Client: What surface of the target does this minibinder cover?

Consultant: It covers a patch of strands and loops on a bacterial cyclophilin-like domain-containing protein, where aromatic side chains lie among charged ones. All structures and binding outcomes here are computed predictions, not measurements.

Client: The target sequence is: MPTRSLGLGLFWLAGLAHMANADDQHKQPIVQKIAVQMQERLIRIVMEIDGTTLDATLEGNKTAEHFVSLLPLSLTLEDYAATEKIGDLPEKLSTQDAPAGYVPAAGDLAYYAPWGNLAIFHKNFRYSPQLVKLGHFDSGLEVLRKSGAKQVTIRRSEGEK

The starting binder, with two helices, is: QRPPTPEENKWFDEQYARMEEKLDAAVEAAGGKMSDEKYDKLYDKYFKMLEKQFAELMAENAQ

Co-folded model of the target and the binder:
């Protein structure tokens, strides 16, 4: 029997379950699933420092993509202020479509365009023009806060594409 | 070495202001007090970093 001849009856039942129609209209589960799928495509990296490993997730921006193309890297991180460690990159990164700046947070991996350096924050700092977020470390702030120059390596996480 | 351009001077002034903010952050991390000797050593370190970056900028612009 075609569903259109029962449509009024089914519409009555669907009307009684108007919450189901509202759920379909909102499409929250689909949007939430797309957001989760987009997050799962972000690139993971590993930094080796002081005999330990720190994991970070990269942003999905062009500057972060350029940074990934340079991995693996070995570099020396040095203290700059009590807020961050900085290290030289083998080349300047593209800042195409990057925001004018941002407010860095502890754990952030960033690129400072005026100097062309990598910056790893272990304390919050104020809005910084021409600073581009590359990613964020899951943990390890105590290692990053230790004073002194650190020899590190950075690579993509194993099992990445 | 040629004198800096107006744009290079503006760049330097902006970076010098940033350096001062970073020095302030280092003093705050030390409990808001720092000996003049320790402060001067940090200033010299950060200013050398700034000078290096400025020299690189001027060299790139001269090419």
């Amino acid at each position: 029997m075609p569903t259109r001849s029962l449509g009024l009856g089914l519409f009555w039942l669907a009307g009684l379950a108007h919450m189901a129609n509202a759920d379909d209209q909102h499409k929250q589960p689909i949007v939430q699933k797309i957001a989760v799928q987009m997050q799962e495509r972000l690139i993971r990296i590993v930094m080796e420092i002081d005999g330990t490993t720190l994991d970070a997730t990269l942003e999905g921006n062009k500057t972060a993509e350029h940074f990934v193309s340079l991995l693996p890297l070995s570099l020396t991180l040095e203290d700059y202020a009590a807020t961050e460690k900085i290290g030289d990159l083998p080349e300047k990164l593209s800042t195409q479509d990057a925001p004018a700046g941002y407010v860095p947070a502890a754990g952030d991996l960033a690129y400072y365009a005026p100097w062309g350096n990598l910056a790893i924050f272990h304390k919050n700092f104020r809005y910084s023009p021409q600073l581009v977020k590359l990613g964020h470390f899951d943990s390890g702030l105590e290692v990053l806060r230790k004073s002194g120059a650190k020899q590190v390596t950075i690579r993509r996480s194993e099992g990445e594409k | 070495q040629r004198p800096p351009t107006p744009e290079e001077n503006k760049w330097f002034d902006e970076q010098y202001a940033r350096m001062e903010e970073k020095l302030d952050a280092a003093v705050e991390a030390a409990g808001g007090k720092m000996s003049d000797e320790k402060y001067d050593k940090l200033y010299d370190k950060y200013f050398k970093m700034l000078e290096k970056q400025f020299a690189e900028l001027m060299a790139e612009n001269a090419q």

What happens with tryptophan in place of Arg18 and glycine in place of Lys22?

Consultant: Both original residues, in helix 1, form salt bridges with target Glu84. Arg18 also meets target Tyr112, and Lys22 lies against target Tyr80, Ala81 and Phe125. The variant is predicted to diminish binding greatly. It has no reliable pose, but glycine probably empties Lys22's site and loosens the helix.

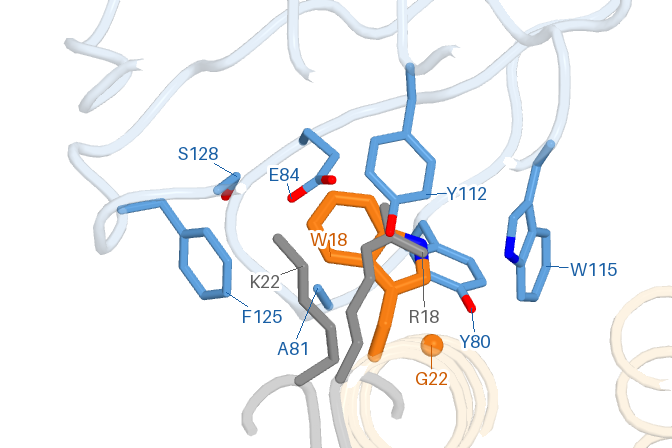
Tryptophan in place of Arg18 and glycine in place of Lys22 near target Glu84 and Tyr112, with old side chains gray, new ones orange and target residues blue. Throughout, dashed lines are the polar contacts of just the one model drawn; the text goes by what most predictions agree on, which may be fewer bonds.

Client: And lysine in place of Gln15, with glutamine in place of Met19?

Consultant: In helix 1, Gln15 hydrogen-bonds to target Tyr112 and Trp115, while Met19 grazes target Tyr80. This is a far poorer predicted binder. Its placement is uncertain, though lysine, unable to accept hydrogen bonds, may be a poor substitute for the amide.

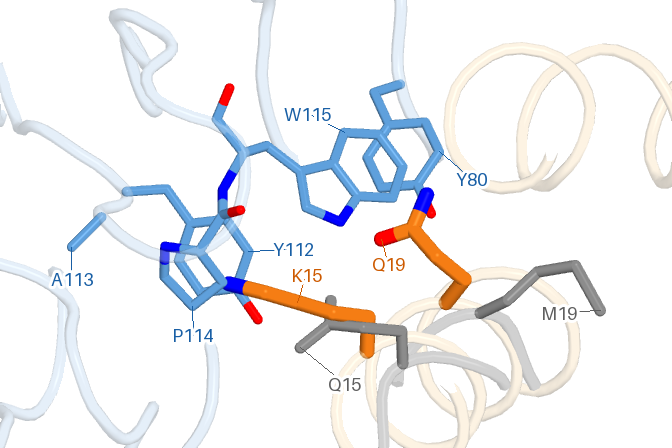
Lysine in place of Gln15 and glutamine in place of Met19, overlaid on the earlier pose near target Tyr80, Tyr112 and Trp115.

Client: What about methionine in place of Glu21 and glutamate in place of Gln53?

Consultant: Glu21 brushes target Phe125 and Arg126, and Gln53, in helix 2, rests on target Trp115. The pair is expected to hurt. No clear pose emerges; perhaps a negative charge sits badly against the indole ring.

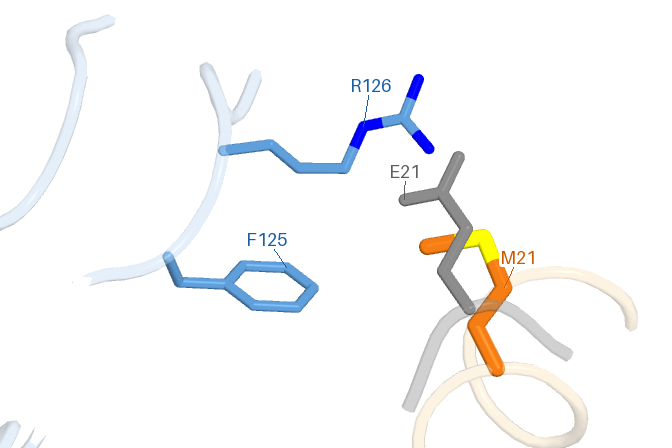
Methionine in place of Glu21, near target Phe125 and Arg126.

Client: Valine in place of Gln15, with tyrosine in place of Glu21?

Consultant: Gln15 bonds to target Tyr112 and Trp115, whereas Glu21 is peripheral. The combination is computed to be unfavorable. The new contacts are unclear, but valine's side chain cannot hydrogen-bond, which may contribute.

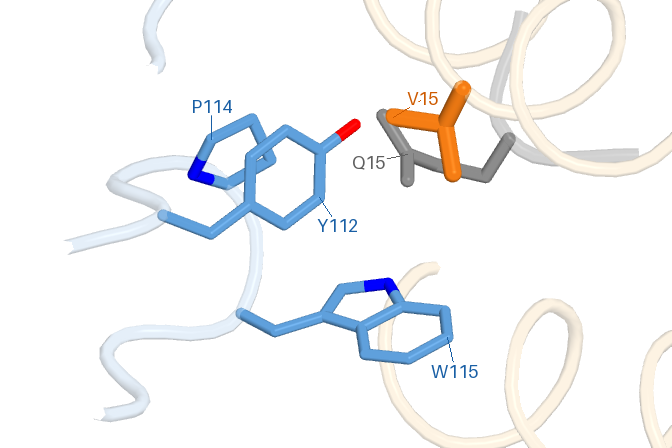
Valine in place of Gln15, near target Tyr112 and Trp115.

Client: Methionine in place of Leu50 and leucine in place of Gln53?

Consultant: Both face target Trp115 from helix 2, Leu50 only lightly. This is predicted to be very damaging. Without a dependable pose, the cause stays open.

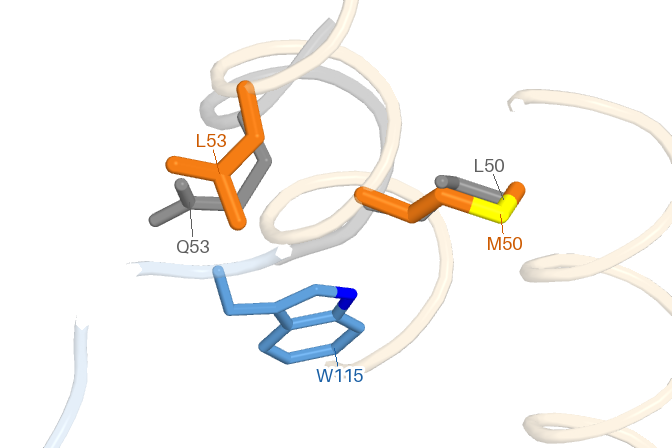
Methionine in place of Leu50 and leucine in place of Gln53, beside target Trp115.

Client: How about tyrosine in place of Trp11 and tryptophan in place of Met19?

Consultant: Trp11, in helix 1, leans on target Trp115, and Met19 lies near target Tyr80. The variant is a poorer predicted binder. Its geometry is unsettled; the smaller ring might cover less surface, or the added tryptophan might crowd the interface.

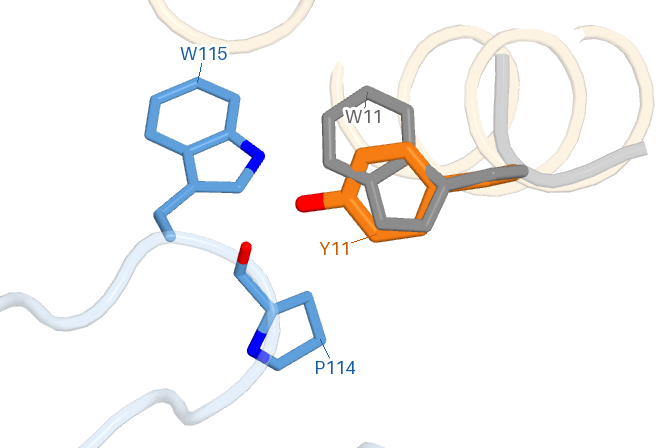
Tyrosine in place of Trp11, overlaid on the earlier pose near target Pro114 and Trp115.

Client: Tryptophan in place of Gln15, plus methionine in place of Lys22?

Consultant: Gln15 hydrogen-bonds to target Tyr112 and Trp115, and Lys22 engages target Thr83 and Glu84. These replacements are expected to hurt. There is no trustworthy pose, but losing both the amide and the charge is a plausible cause.

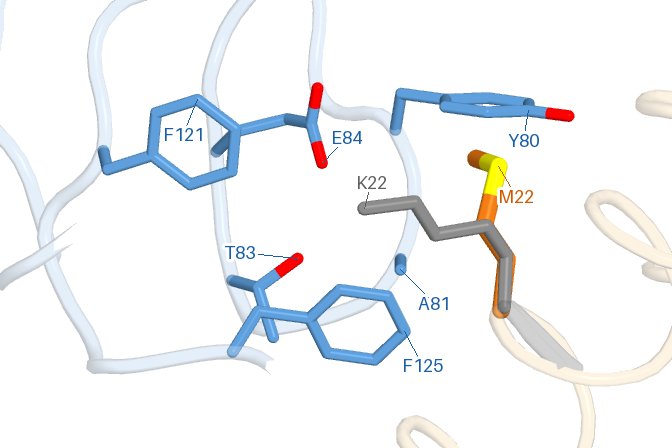
Methionine in place of Lys22, overlaid on the earlier pose near target Thr83 and Glu84.

Client: Leucine in place of both Arg18 and Lys22?

Consultant: These are the binder's salt-bridge partners for target Glu84. The change is predicted to diminish binding. The arrangement is uncertain, though two leucines would presumably leave that carboxylate unpaired.

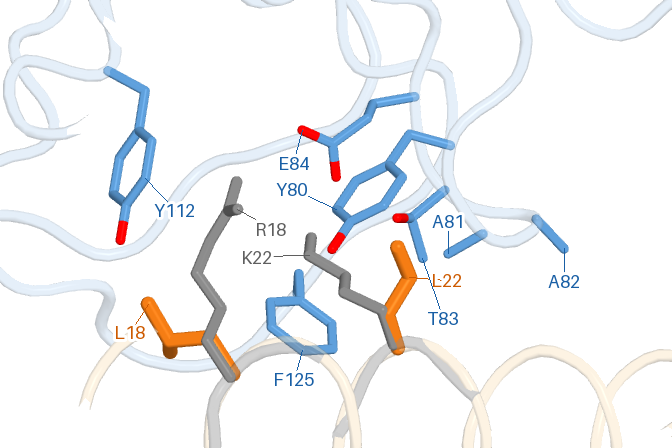
Leucine in place of Arg18 and Lys22, overlaid on the earlier pose near target Glu84, Tyr112 and Phe125.

Client: What does tyrosine in place of Ala26 do?

Consultant: Ala26, in helix 1, just reaches target Ala82 in a loop. The replacement is computed to be unfavorable. No firm pose shows why, but the ring may be too bulky there.

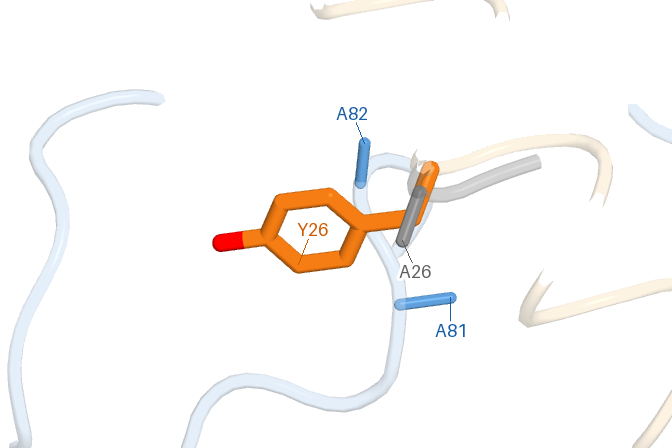
Tyrosine in place of Ala26, near target Ala81 and Ala82.

Client: Valine in place of Arg18, with tryptophan in place of Gln53?

Consultant: Arg18 meets target Glu84 and Tyr112, and Gln53 meets target Trp115. This is predicted to be damaging. The contacts are unresolved; valine may be too short to reach the tyrosine, though either replacement could be responsible.

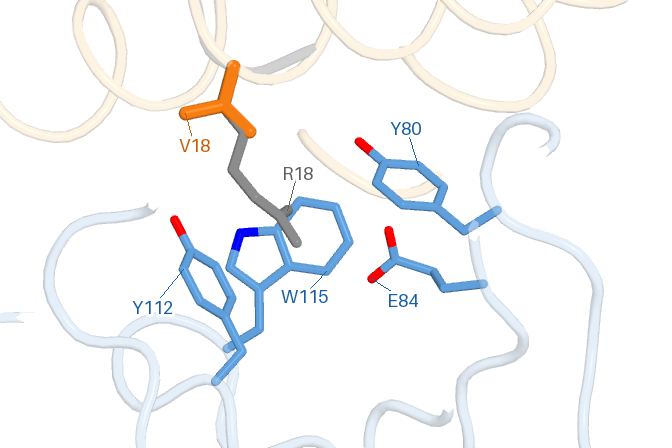
Valine in place of Arg18, overlaid on the earlier pose near target Glu84 and Tyr112.

Client: Tryptophan in place of both Gln15 and Tyr46?

Consultant: Gln15 bonds to target Tyr112 and Trp115. Tyr46, in helix 2, lies on target Tyr80 and Ala81 and hydrogen-bonds to the latter's backbone. The variant is a poorer predicted binder. Its pose is doubtful, but larger rings could disturb either set of bonds.

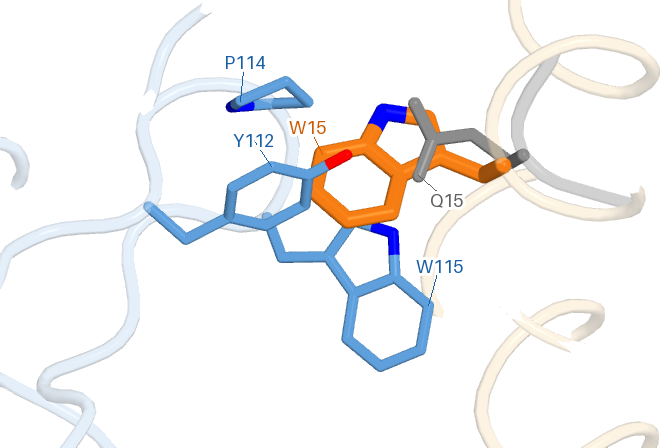
Tryptophan in place of Gln15, overlaid on the earlier pose near target Tyr112 and Trp115.

Client: Glutamate in place of Ala29, with tryptophan in place of Tyr46?

Consultant: Ala29, in helix 1, skims target Ala82 and Lys123, while Tyr46 holds the backbone of target Ala81. The pair is expected to hurt badly. No convincing pose results; losing the tyrosine hydroxyl may be part of the reason.

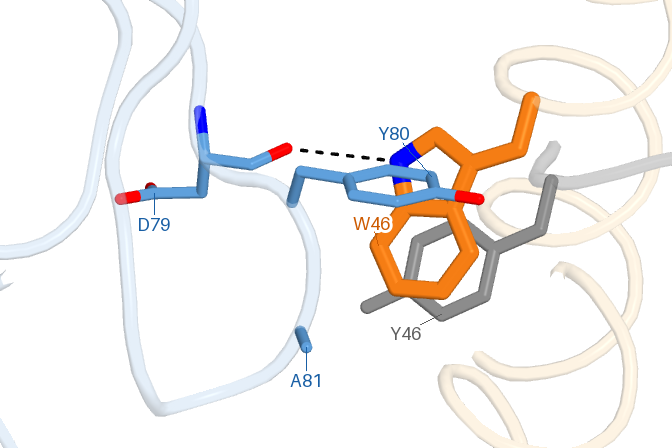
Tryptophan in place of Tyr46, near target Tyr80 and Ala81.

Client: What does aspartate in place of Ala26 do?

Consultant: In the starting design, still the current lead, Ala26 makes only glancing contact with target Ala82. The replacement is predicted to boost binding greatly, and this variant becomes the current lead. Asp26 nestles against target Ala81 and hydrogen-bonds to the backbone of Ala82. Binder Arg18 also trades its salt bridge with target Glu84 for a hydrogen bond to target Ser128. A short hydrogen-bond acceptor probably suits this loop in a way that bulky tyrosine does not.

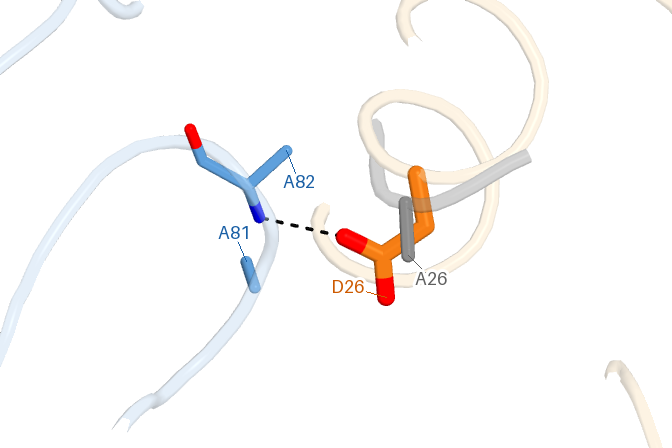
Aspartate in place of Ala26, near target Ala81 and Ala82.

Client: And valine in place of Tyr46?

Consultant: Tyr46 touches target Tyr80 and bonds to the backbone of target Ala81. Against the current lead, valine is computed to be unfavorable. It keeps the contact with Tyr80 but loses Ala81, suggesting that tyrosine's reach and hydroxyl matter.

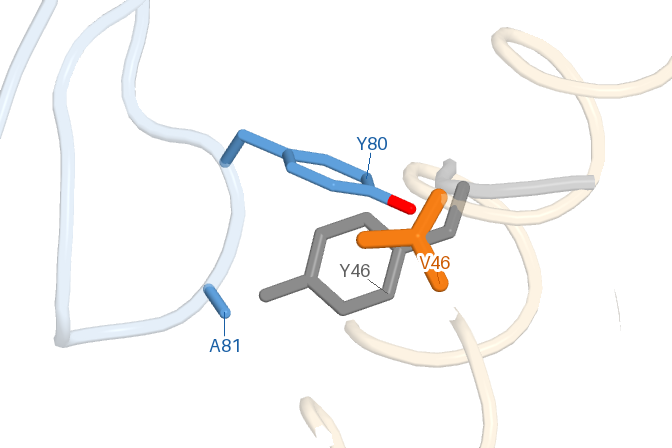
Valine in place of Tyr46, near target Tyr80 and Ala81.

Client: Methionine in place of Gln15?

Consultant: Gln15 still hydrogen-bonds to target Tyr112 and Trp115. This is a much poorer predicted binder. Methionine lies against target Tyr112 and Pro114 but makes neither bond. Since nothing else is replaced, this suggests that nonpolar contact cannot compensate for the amide.

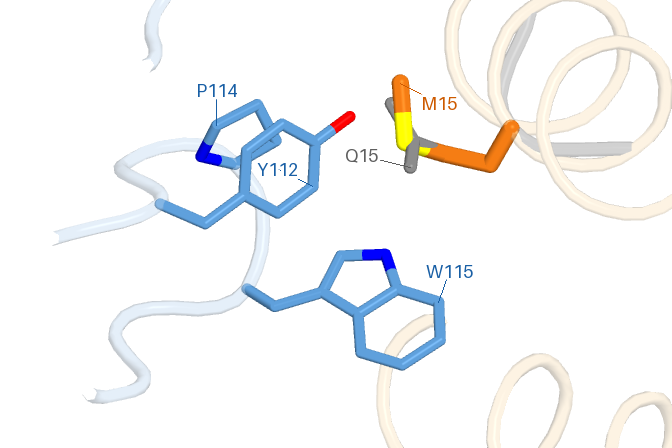
Methionine in place of Gln15 near target Tyr112, Pro114 and Trp115, with the old binder overlaid on the new pose.

Client: Valine in place of Trp11?

Consultant: In the current lead, Trp11 covers target Pro114 and Trp115. Valine is predicted to be severely damaging. It makes no lasting target contact, and although binder Gln15 now leans on target Trp115, that apparently cannot make up for the broad ring.

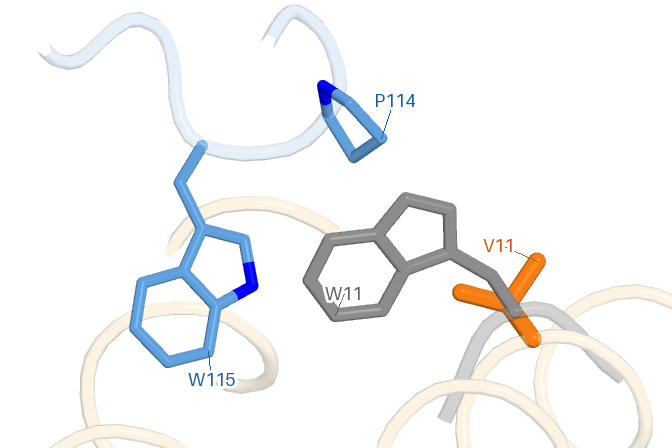
Valine in place of Trp11, near target Pro114 and Trp115.

Client: Tyrosine in place of Lys22, with arginine in place of Ala29?

Consultant: Lys22 runs along target Tyr80, Ala81 and Phe125 and pairs with Glu84; Ala29 skims target Ala82 and Lys123. The variant is predicted to diminish binding sharply. Tyr22 keeps those neighbors but offers Glu84 a hydrogen bond instead of a salt bridge. Arg29 bonds to the backbone of target Asn124, yet brings its positive charge close to target Lys123. The lost pairing, the repulsion or both may outweigh the gains, which include a salt bridge from binder Lys52 to target Asp88.

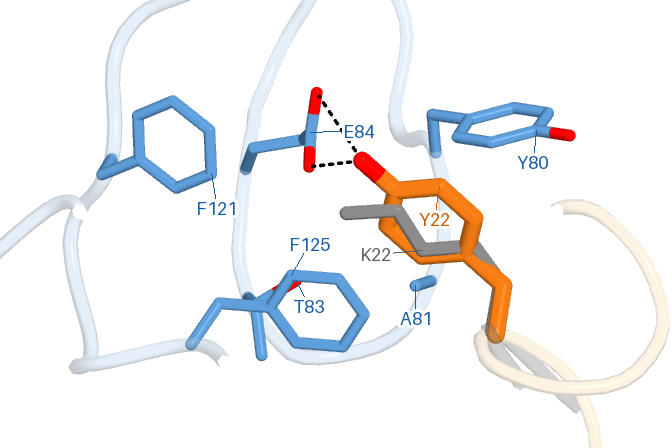
Tyrosine in place of Lys22, near target Tyr80, Glu84 and Phe125.

Client: Leucine in place of Glu21, with lysine in place of Glu56?

Consultant: Glu21 now rests on target Arg126, while Glu56, in helix 2, has no stable partner on the target. The pair is expected to help, and both join Asp26 in the current lead. Leu21 stays against Arg126, Lys56 grazes target Trp115, and binder Arg18 loses its bond to target Ser128. These contacts do not explain the gain, and neither replacement can be credited alone.

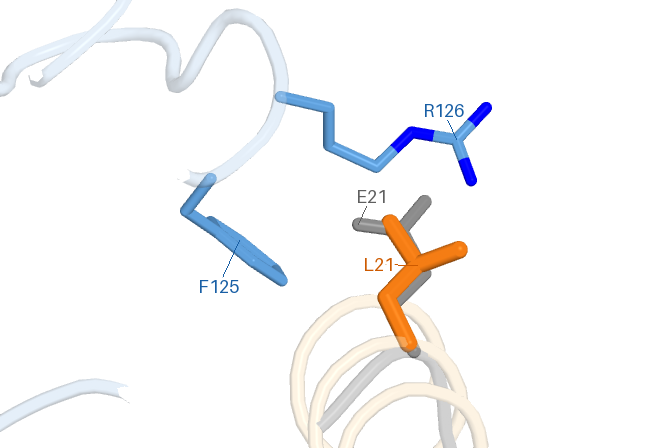
Leucine in place of Glu21, near target Phe125 and Arg126.

Client: Phenylalanine in place of Arg18, with histidine in place of Lys33?

Consultant: In the current lead, Arg18 again pairs with target Glu84 and hydrogen-bonds to target Tyr112. Lys33, in a binder loop, makes no persistent target contact. The variant is predicted to be advantageous, and both replacements are kept. Phe18 settles against target Tyr112, Phe125 and Ser128, binder Leu50 closes onto target Trp115, and His33 stays unengaged. The ring plausibly suits this aromatic patch while binder Lys22 still satisfies Glu84, though no variant separates the two replacements.

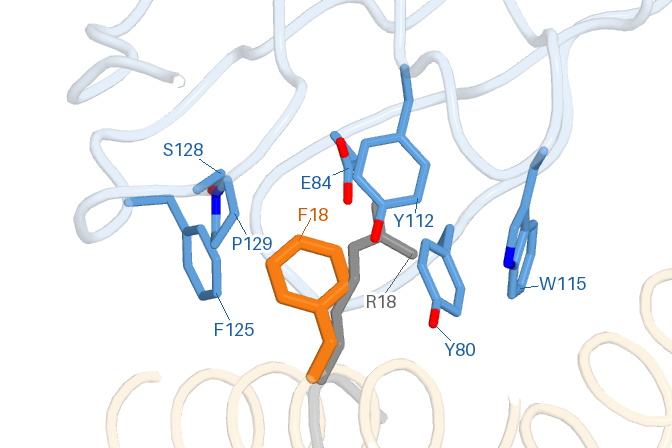
Phenylalanine in place of Arg18, near target Tyr112, Phe125 and Ser128.

Client: Which design is best overall?

Consultant: That one, carrying Phe18, Leu21, Asp26, His33 and Lys56. It is a far better predicted binder than the start, with a confidently modelled interface.

Its sequence is: QRPPTPEENKWFDEQYAFMELKLDADVEAAGGHMSDEKYDKLYDKYFKMLEKQFAKLMAENAQ

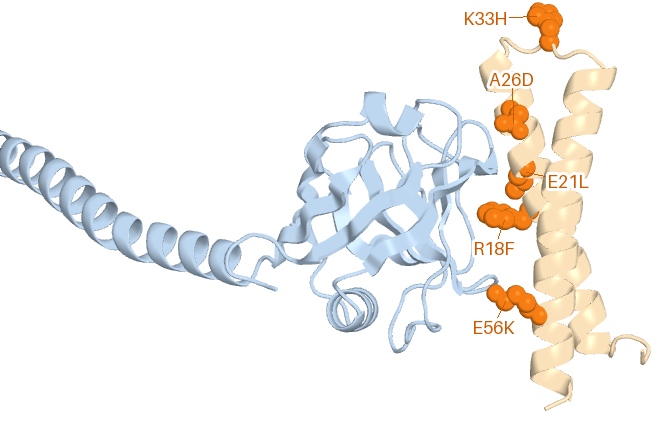
The whole final complex, with the target pale blue, the binder pale orange and side chains that differ from the start as orange spheres.

Client: So what does this target want from a binder?

Consultant: On helix 1, the predictions favor a broad ring at position 11 over target Pro114 and Trp115, and glutamine at 15 to hydrogen-bond with target Tyr112 and Trp115. They favor lysine at 22 to pair with target Glu84, and aspartate at 26 for the backbone of target Ala82. Phenylalanine at 18 and leucine at 21 also look suitable, though each is supported only as part of a pair.

On helix 2, they favor tyrosine at 46 to reach the backbone of target Ala81, with binder Met49, Leu50 and Gln53 around target Trp115. In the final model, binder Lys45 also bonds to the backbone of target Asp79, and binder Glu60 pairs with target Lys92.

The predictions argue against shrinking binder positions 11 or 46, removing the amide at 15, or putting a bulky ring at 26. Less directly, they discourage giving up the charge at 22.